# Substitutions in a minibinder against a YceI-like protein

The target is a lipid/polyisoprenoid-binding YceI-like domain-containing protein from the Bacteroidota/Chlorobiota group.

Target sequence: MKNKLLNLLIVCSFFLLACEDEGSVSTKEPLLGIYTISKSELTSDATSANGLVSISSGTDITSAIVTAFLSEITCNSNANKAIEIAENNKINFVCRLEDKSQDQGSWAINDARSEFTLTLLIQGNLVPLKLTNLVESSTKIAGNVASIPVPPSLLAAVNSGFAGVTDPAVLISIDIELERLN

Starting binder: SLEMMAKKAAQFLLNKIKFIGDDEAYAELERLANEEDYAPFADVALAEAKKYPDNRDDFMLARRLIMNYVDSQ

Backbone model:
């Protein structure tokens, strides 16, 4: 009993020093910030169910993704639309230069920091965008989002043939990059 | 707007509860939504989050978006 009490006192002293020196909450603070969707590139063909309309893997669809995913916020210009990764696992949509912000969803990162998930309310649906093969730096968060269902109308901005597609959804996979603005 | 986001979050809850097949919860949530009675709607959403742990995070997010509007009143 005495040896355990002495060990506890030593461990408590170590914990006090370690707690003061560790920035245990700093791992979420590097993610916090305002980002733009700087890249959205297909990693597989996006094809209608009958096979007649397709967009090839490698196609840049950033403008279509921004228009569709950030549709719930109205800014003076679409170029001003941005995503804030905020405290308490919140995602806000923001209009740069307009001081406008709107709670839009939640974010999470797994312990291994290999998966970053944005869960967004888009047109009455909670849409989880799970970025895998995660790459983090001081200026970006990047990864792949696999097999997400999108309306054909999103893809019509890239290939107008999708305007005639009656499928309820088309599955796409994208490499996405979020670039920090500040 | 906060009100529009609350209505869309409420519609998500209704659609999910209907898909789950909880007819009693669906009927109560539908009535509260039609009456635009979002404070008690959010209370029911909390109860449903506890009842359906696989949907808890989504239901709690939807509840938060509704409470943003309720708290603004």

All structures and outcomes here are computed predictions, and none has been measured.

## L61H/R64L

Introducing L61H/R64L into the binder sharply lowers its predicted affinity. In the starting design, binder L61 lies against target G105, S106, T119 and L126. Nearby on helix 4, R64 forms a salt bridge with target D103 and hydrogen bonds with S106 and the G105 backbone. The variant cannot be placed reliably on the target, and either substitution could be responsible.

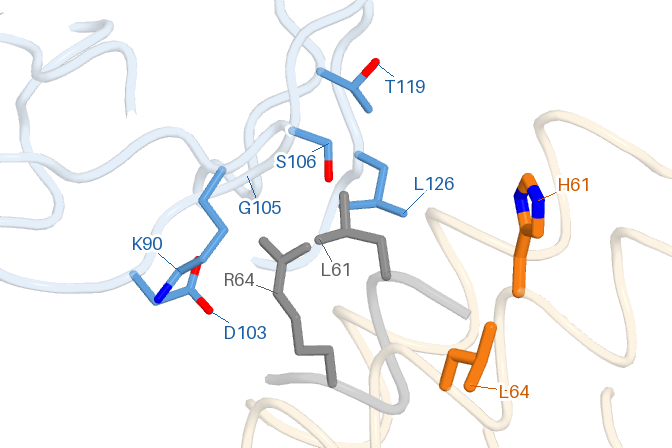
L61H/R64L laid onto the earlier pose, with old side chains gray, new ones orange and target residues, including D103, G105 and L126, blue. Here and below, any dashes link polar atoms that lie close in one sampled model; the text goes by what most predictions agree on, which may be fewer bonds.

## L61F

For mutant L61F, predicted binding is greatly diminished. No dependable binding mode remains, which suggests that an aromatic ring fits poorly where leucine meets the target strands at G105 and T119.

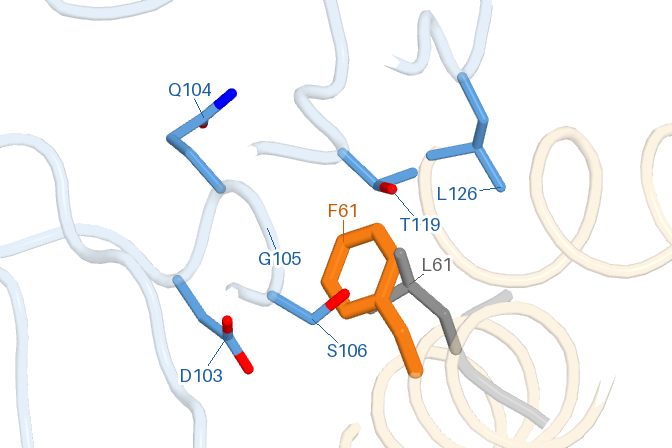
L61F beside target G105, S106, T119 and L126.

## M5I/A9Q

Where M5I/A9Q is made, modelled affinity falls steeply. On binder helix 1, M5 rests against target Q104 and L121, while A9 only grazes L121. A branched residue at 5 or a larger polar one at 9 may spoil this fit, but the variant's placement is too uncertain to tell.

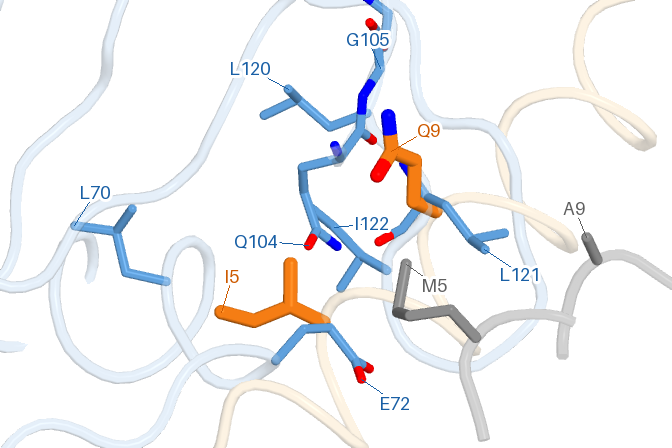
M5I/A9Q laid onto the earlier pose near target E72, Q104 and L121.

## D58Q

Introducing D58Q keeps predicted affinity about the same. Like aspartate, glutamine at this helix 4 position touches target L126, and it adds a hydrogen bond to that residue's backbone. Binder K8 also gains contact with target L121 and G124. These additions bring no clear benefit, and the starting design remains the running best.

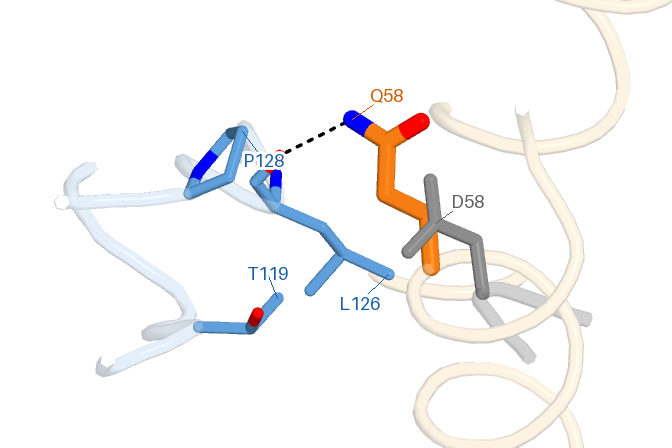
D58Q with target T119, L126 and P128.

## K8R/R64H

Mutant K8R/R64H shows much weaker predicted binding. The original residues form salt bridges, K8 with target E72 and R64 with target D103, whereas the variant has no well-defined position. Arginine preserves the charge at 8, but histidine is short and mostly neutral, making 64 the likelier, though unproven, cause.

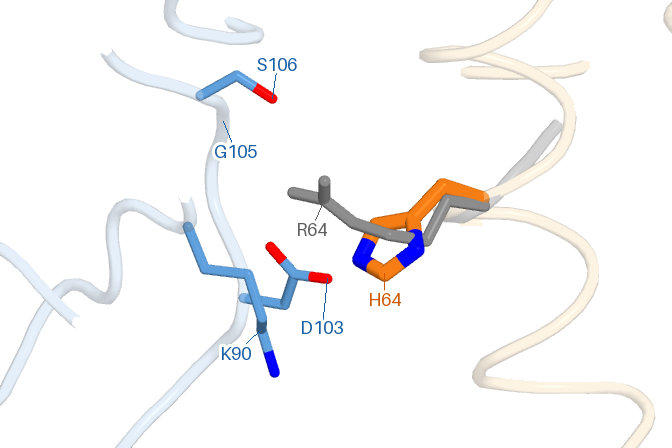
R64H laid onto the earlier pose near target D103, G105 and S106.

## P40G

Where P40G is made, the binder's predicted affinity climbs. Neither residue at this helix 3 position holds a steady contact with the target, and binder K8 loses its packing against target E72, so the contacts do not explain the gain. Removing proline may ease strain in the helix. P40G is carried forward.

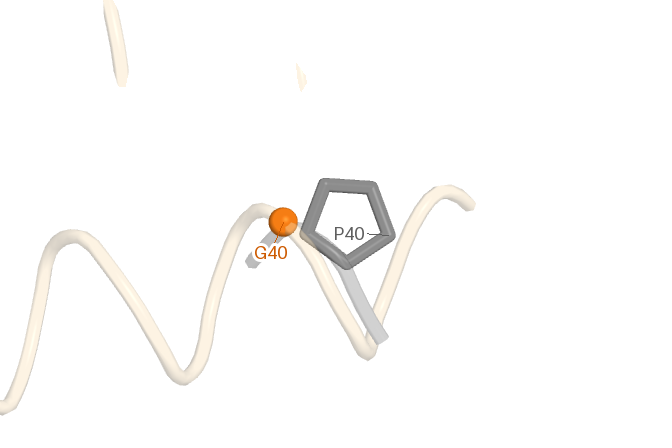
P40G, with no target residue near enough to draw.

## R64E/L65V

Introducing R64E/L65V into the running best greatly lowers its computed affinity. No reliable complex emerges. Glutamate would set a negative charge beside target D103, and valine may fall short of target D103 and L121, which binder L65 covers. The two effects cannot be separated here.

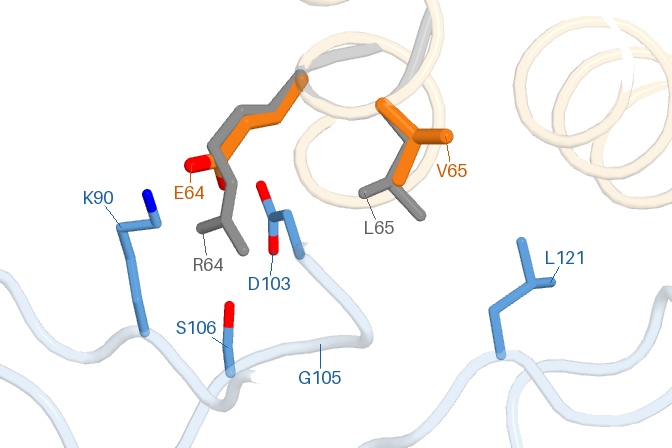
R64E/L65V laid onto the earlier pose near target D103, S106 and L121.

## F12G

For mutant F12G, predicted binding is enhanced. Phenylalanine leans on target L126, whereas glycine makes a backbone-to-backbone hydrogen bond with target G124. Removing the ring probably lets helix 1 approach this loop. Binder L13 now meets target L126, and binder N15 hydrogen-bonds to target N125. Binder L61 trades target S106 for L120, while M5 loosens from target L121. F12G joins P40G in the running best.

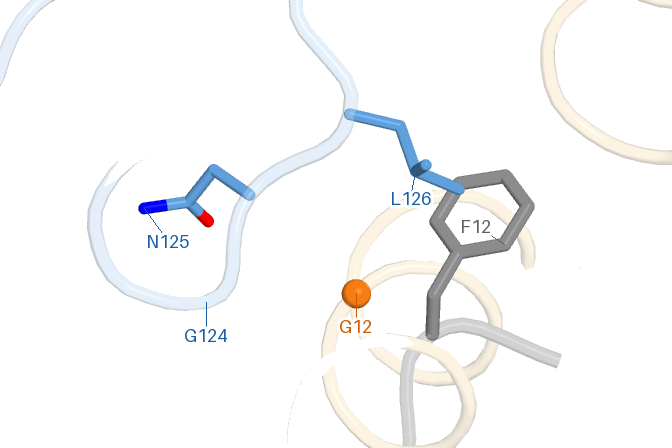
F12G beside target G124, N125 and L126.

## D58T/L61F

Where D58T/L61F is made, expected affinity drops. T58 keeps target L126 and adds T119, while F61 leaves target T119 and gains Q104 and L121. Despite some new packing from helix 1, the hydrogen bonds from binder R64 to target S106 and from binder N15 to target N125 disappear. The ring finds room in this background, but possibly at the expense of polar contacts.

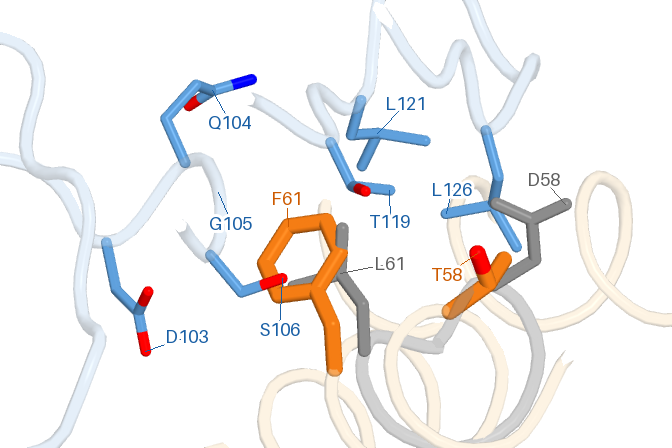
D58T/L61F with target Q104, T119, L121 and L126.

## A9L/R64K

Introducing A9L/R64K severely lowers predicted affinity and leaves the binder without a settled position. Lysine keeps the positive charge but lacks the broad guanidinium group with which arginine can engage target D103, G105 and S106 together. Leucine at 9 might also crowd target L121, so neither substitution can be singled out.

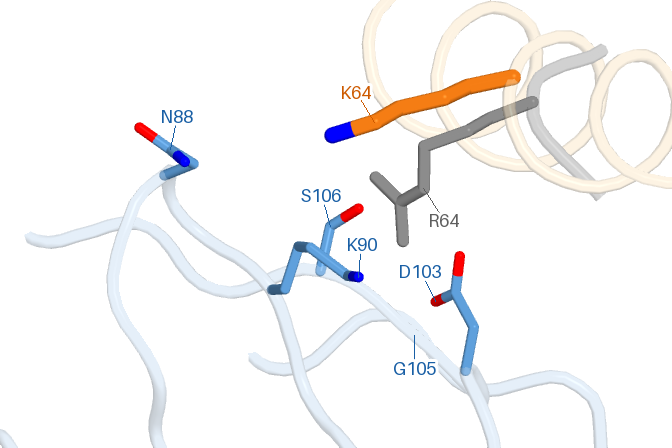
R64K laid onto the earlier pose near target D103, G105 and S106.

## M5L

In mutant M5L, modelled binding is essentially unchanged. Binder M5 by now only skims the target, and leucine settles against target Q102. Binder K16 also replaces L13 against target L126. Position 5 appears to contribute little in this background, and M5L is not kept.

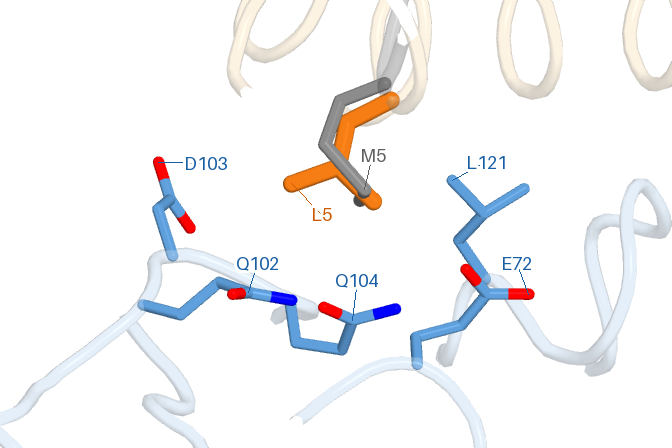
M5L near target Q102, Q104 and L121.

## N15Q

Where N15Q is made, predicted affinity is preserved. The longer amide on helix 1 loses the hydrogen bond to target N125 and finds no lasting partner, so that bond seems dispensable. The running best retains N15.

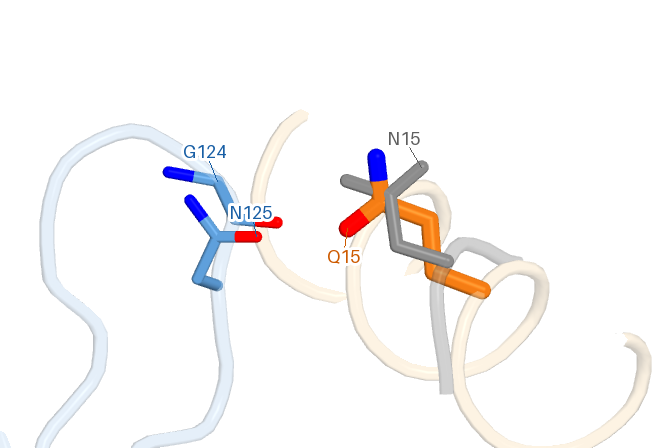
N15Q near target G124 and N125.

## R64V

Introducing R64V drastically lowers predicted affinity. Valine can reproduce neither the salt bridge to target D103 nor the hydrogen bonds to G105 and S106, and the binder loses any convincing placement. Replacing this arginine is thus enough by itself to cause a large loss.

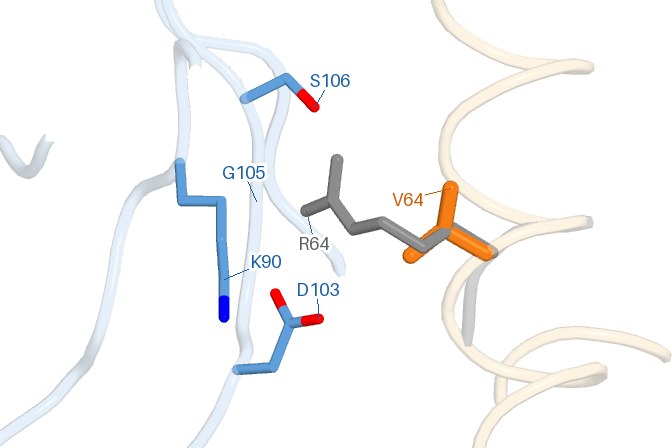
R64V laid onto the earlier pose near target K90, D103, G105 and S106.

## K8V/D57Q

For mutant K8V/D57Q, computed binding is diminished. V8 touches target L121 but gives up the salt bridge to target E72. On helix 4, D57 only brushes target T119, whereas Q57 hydrogen-bonds to it and lies against both it and S106. Binder N15 and A62 lose their contacts with target N125 and L126, respectively. The lost interactions may outweigh the new ones, although neither substitution is tested alone.

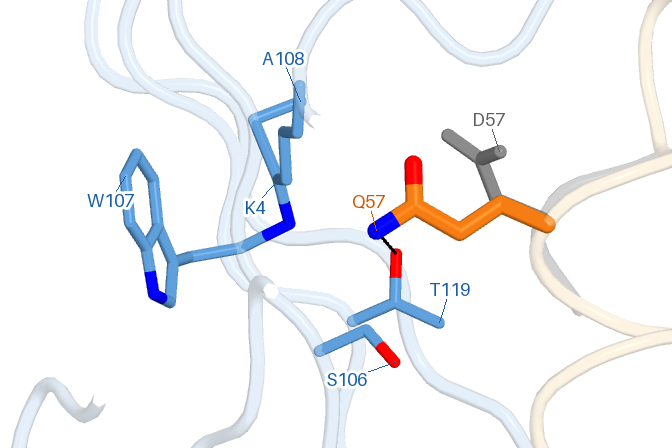
D57Q with target S106, W107, A108 and T119.

## L13T/E48L

Where L13T/E48L is made, predicted affinity rises. The smaller T13 retains only a trace of leucine's contact with target L126, and binder N15 gains a hydrogen bond to the target G124 backbone. Position 48, on helix 3, has no lasting target contact before or after. Threonine may let helix 1 sit better against the loop, or L48 may act through the binder's fold, but the contacts do not decide between them. Both substitutions enter the running best.

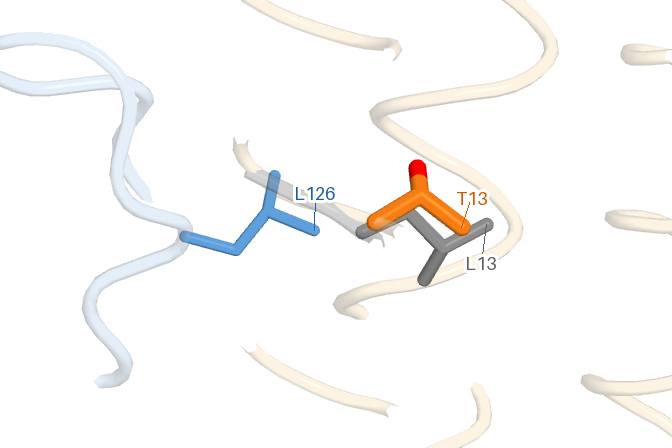
L13T beside target L126.

## R64A

Introducing R64A greatly lowers modelled affinity, and no trustworthy complex remains. A methyl group offers no charge or hydrogen bond to target D103, G105 or S106. Since alanine is too small to be likely to clash, the loss points to the missing arginine interactions.

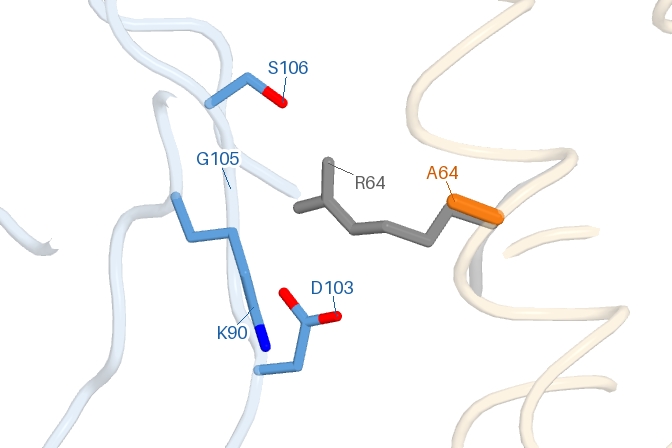
R64A laid onto the earlier pose near target D103, G105 and S106.

## L61M

Mutant L61M shows weaker predicted binding and is not kept. Methionine retains target G105, T119 and L120 and adds S106 and L121, but it leaves target L126, against which binder K16 now packs. The compact, branched leucine probably fits this site better than a flexible chain that touches more residues.

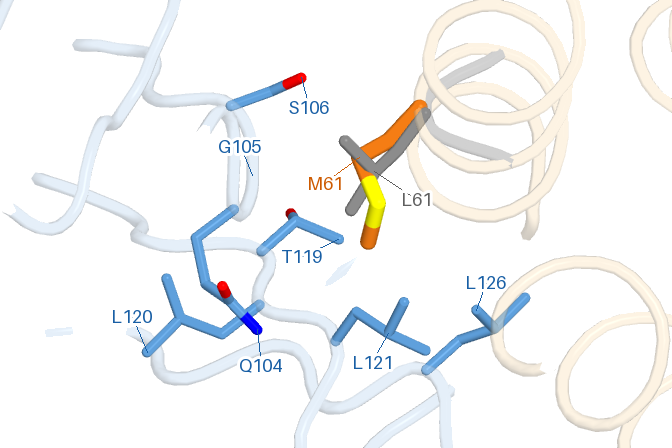
L61M, with the old binder laid onto the new pose, among target G105, T119, L121 and L126.

## The final design

The overall best is F12G/L13T/P40G/E48L. It is predicted to bind far better than the starting design, and its interface is modelled with confidence.

Final binder: SLEMMAKKAAQGTLNKIKFIGDDEAYAELERLANEEDYAGFADVALALAKKYPDNRDDFMLARRLIMNYVDSQ

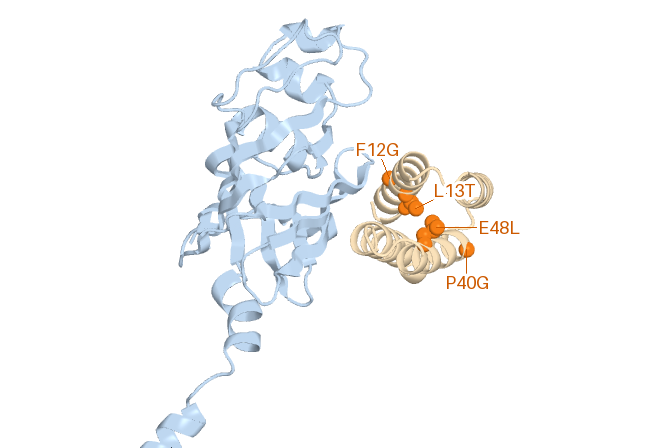
The final complex, with the target pale blue, the binder pale orange and the side chains that differ from the start as orange spheres.

## What this target wants from a binder

The predictions favor an interface anchored by binder helix 4. Position 64 needs arginine to engage target D103, G105 and S106, and every variant lacking it fares far worse. Position 61 favors leucine against target G105, T119, L120 and L126, while phenylalanine and methionine both cost predicted affinity. Around these anchors, binder D58 and A62 meet target L126, binder L65 covers target D103 and L121, and binder N68 hydrogen-bonds to target D103.

On helix 1, the predictions favor a close approach to the target backbone. Glycine at 12 and asparagine at 15 hydrogen-bond to target G124, and binder K16 does so to target L126, while binder K8 pairs with target E72. Similar side chains are tolerated at 5, 15 and 58, and away from the interface glycine is preferred to proline at 40.

The changes to avoid are replacing R64, reshaping L61 and placing a bulky ring at 12. Larger residues at 9 and replacements of K8 are also suspect, though they appear only in paired substitutions. Extra contacts alone do not ensure better predicted binding.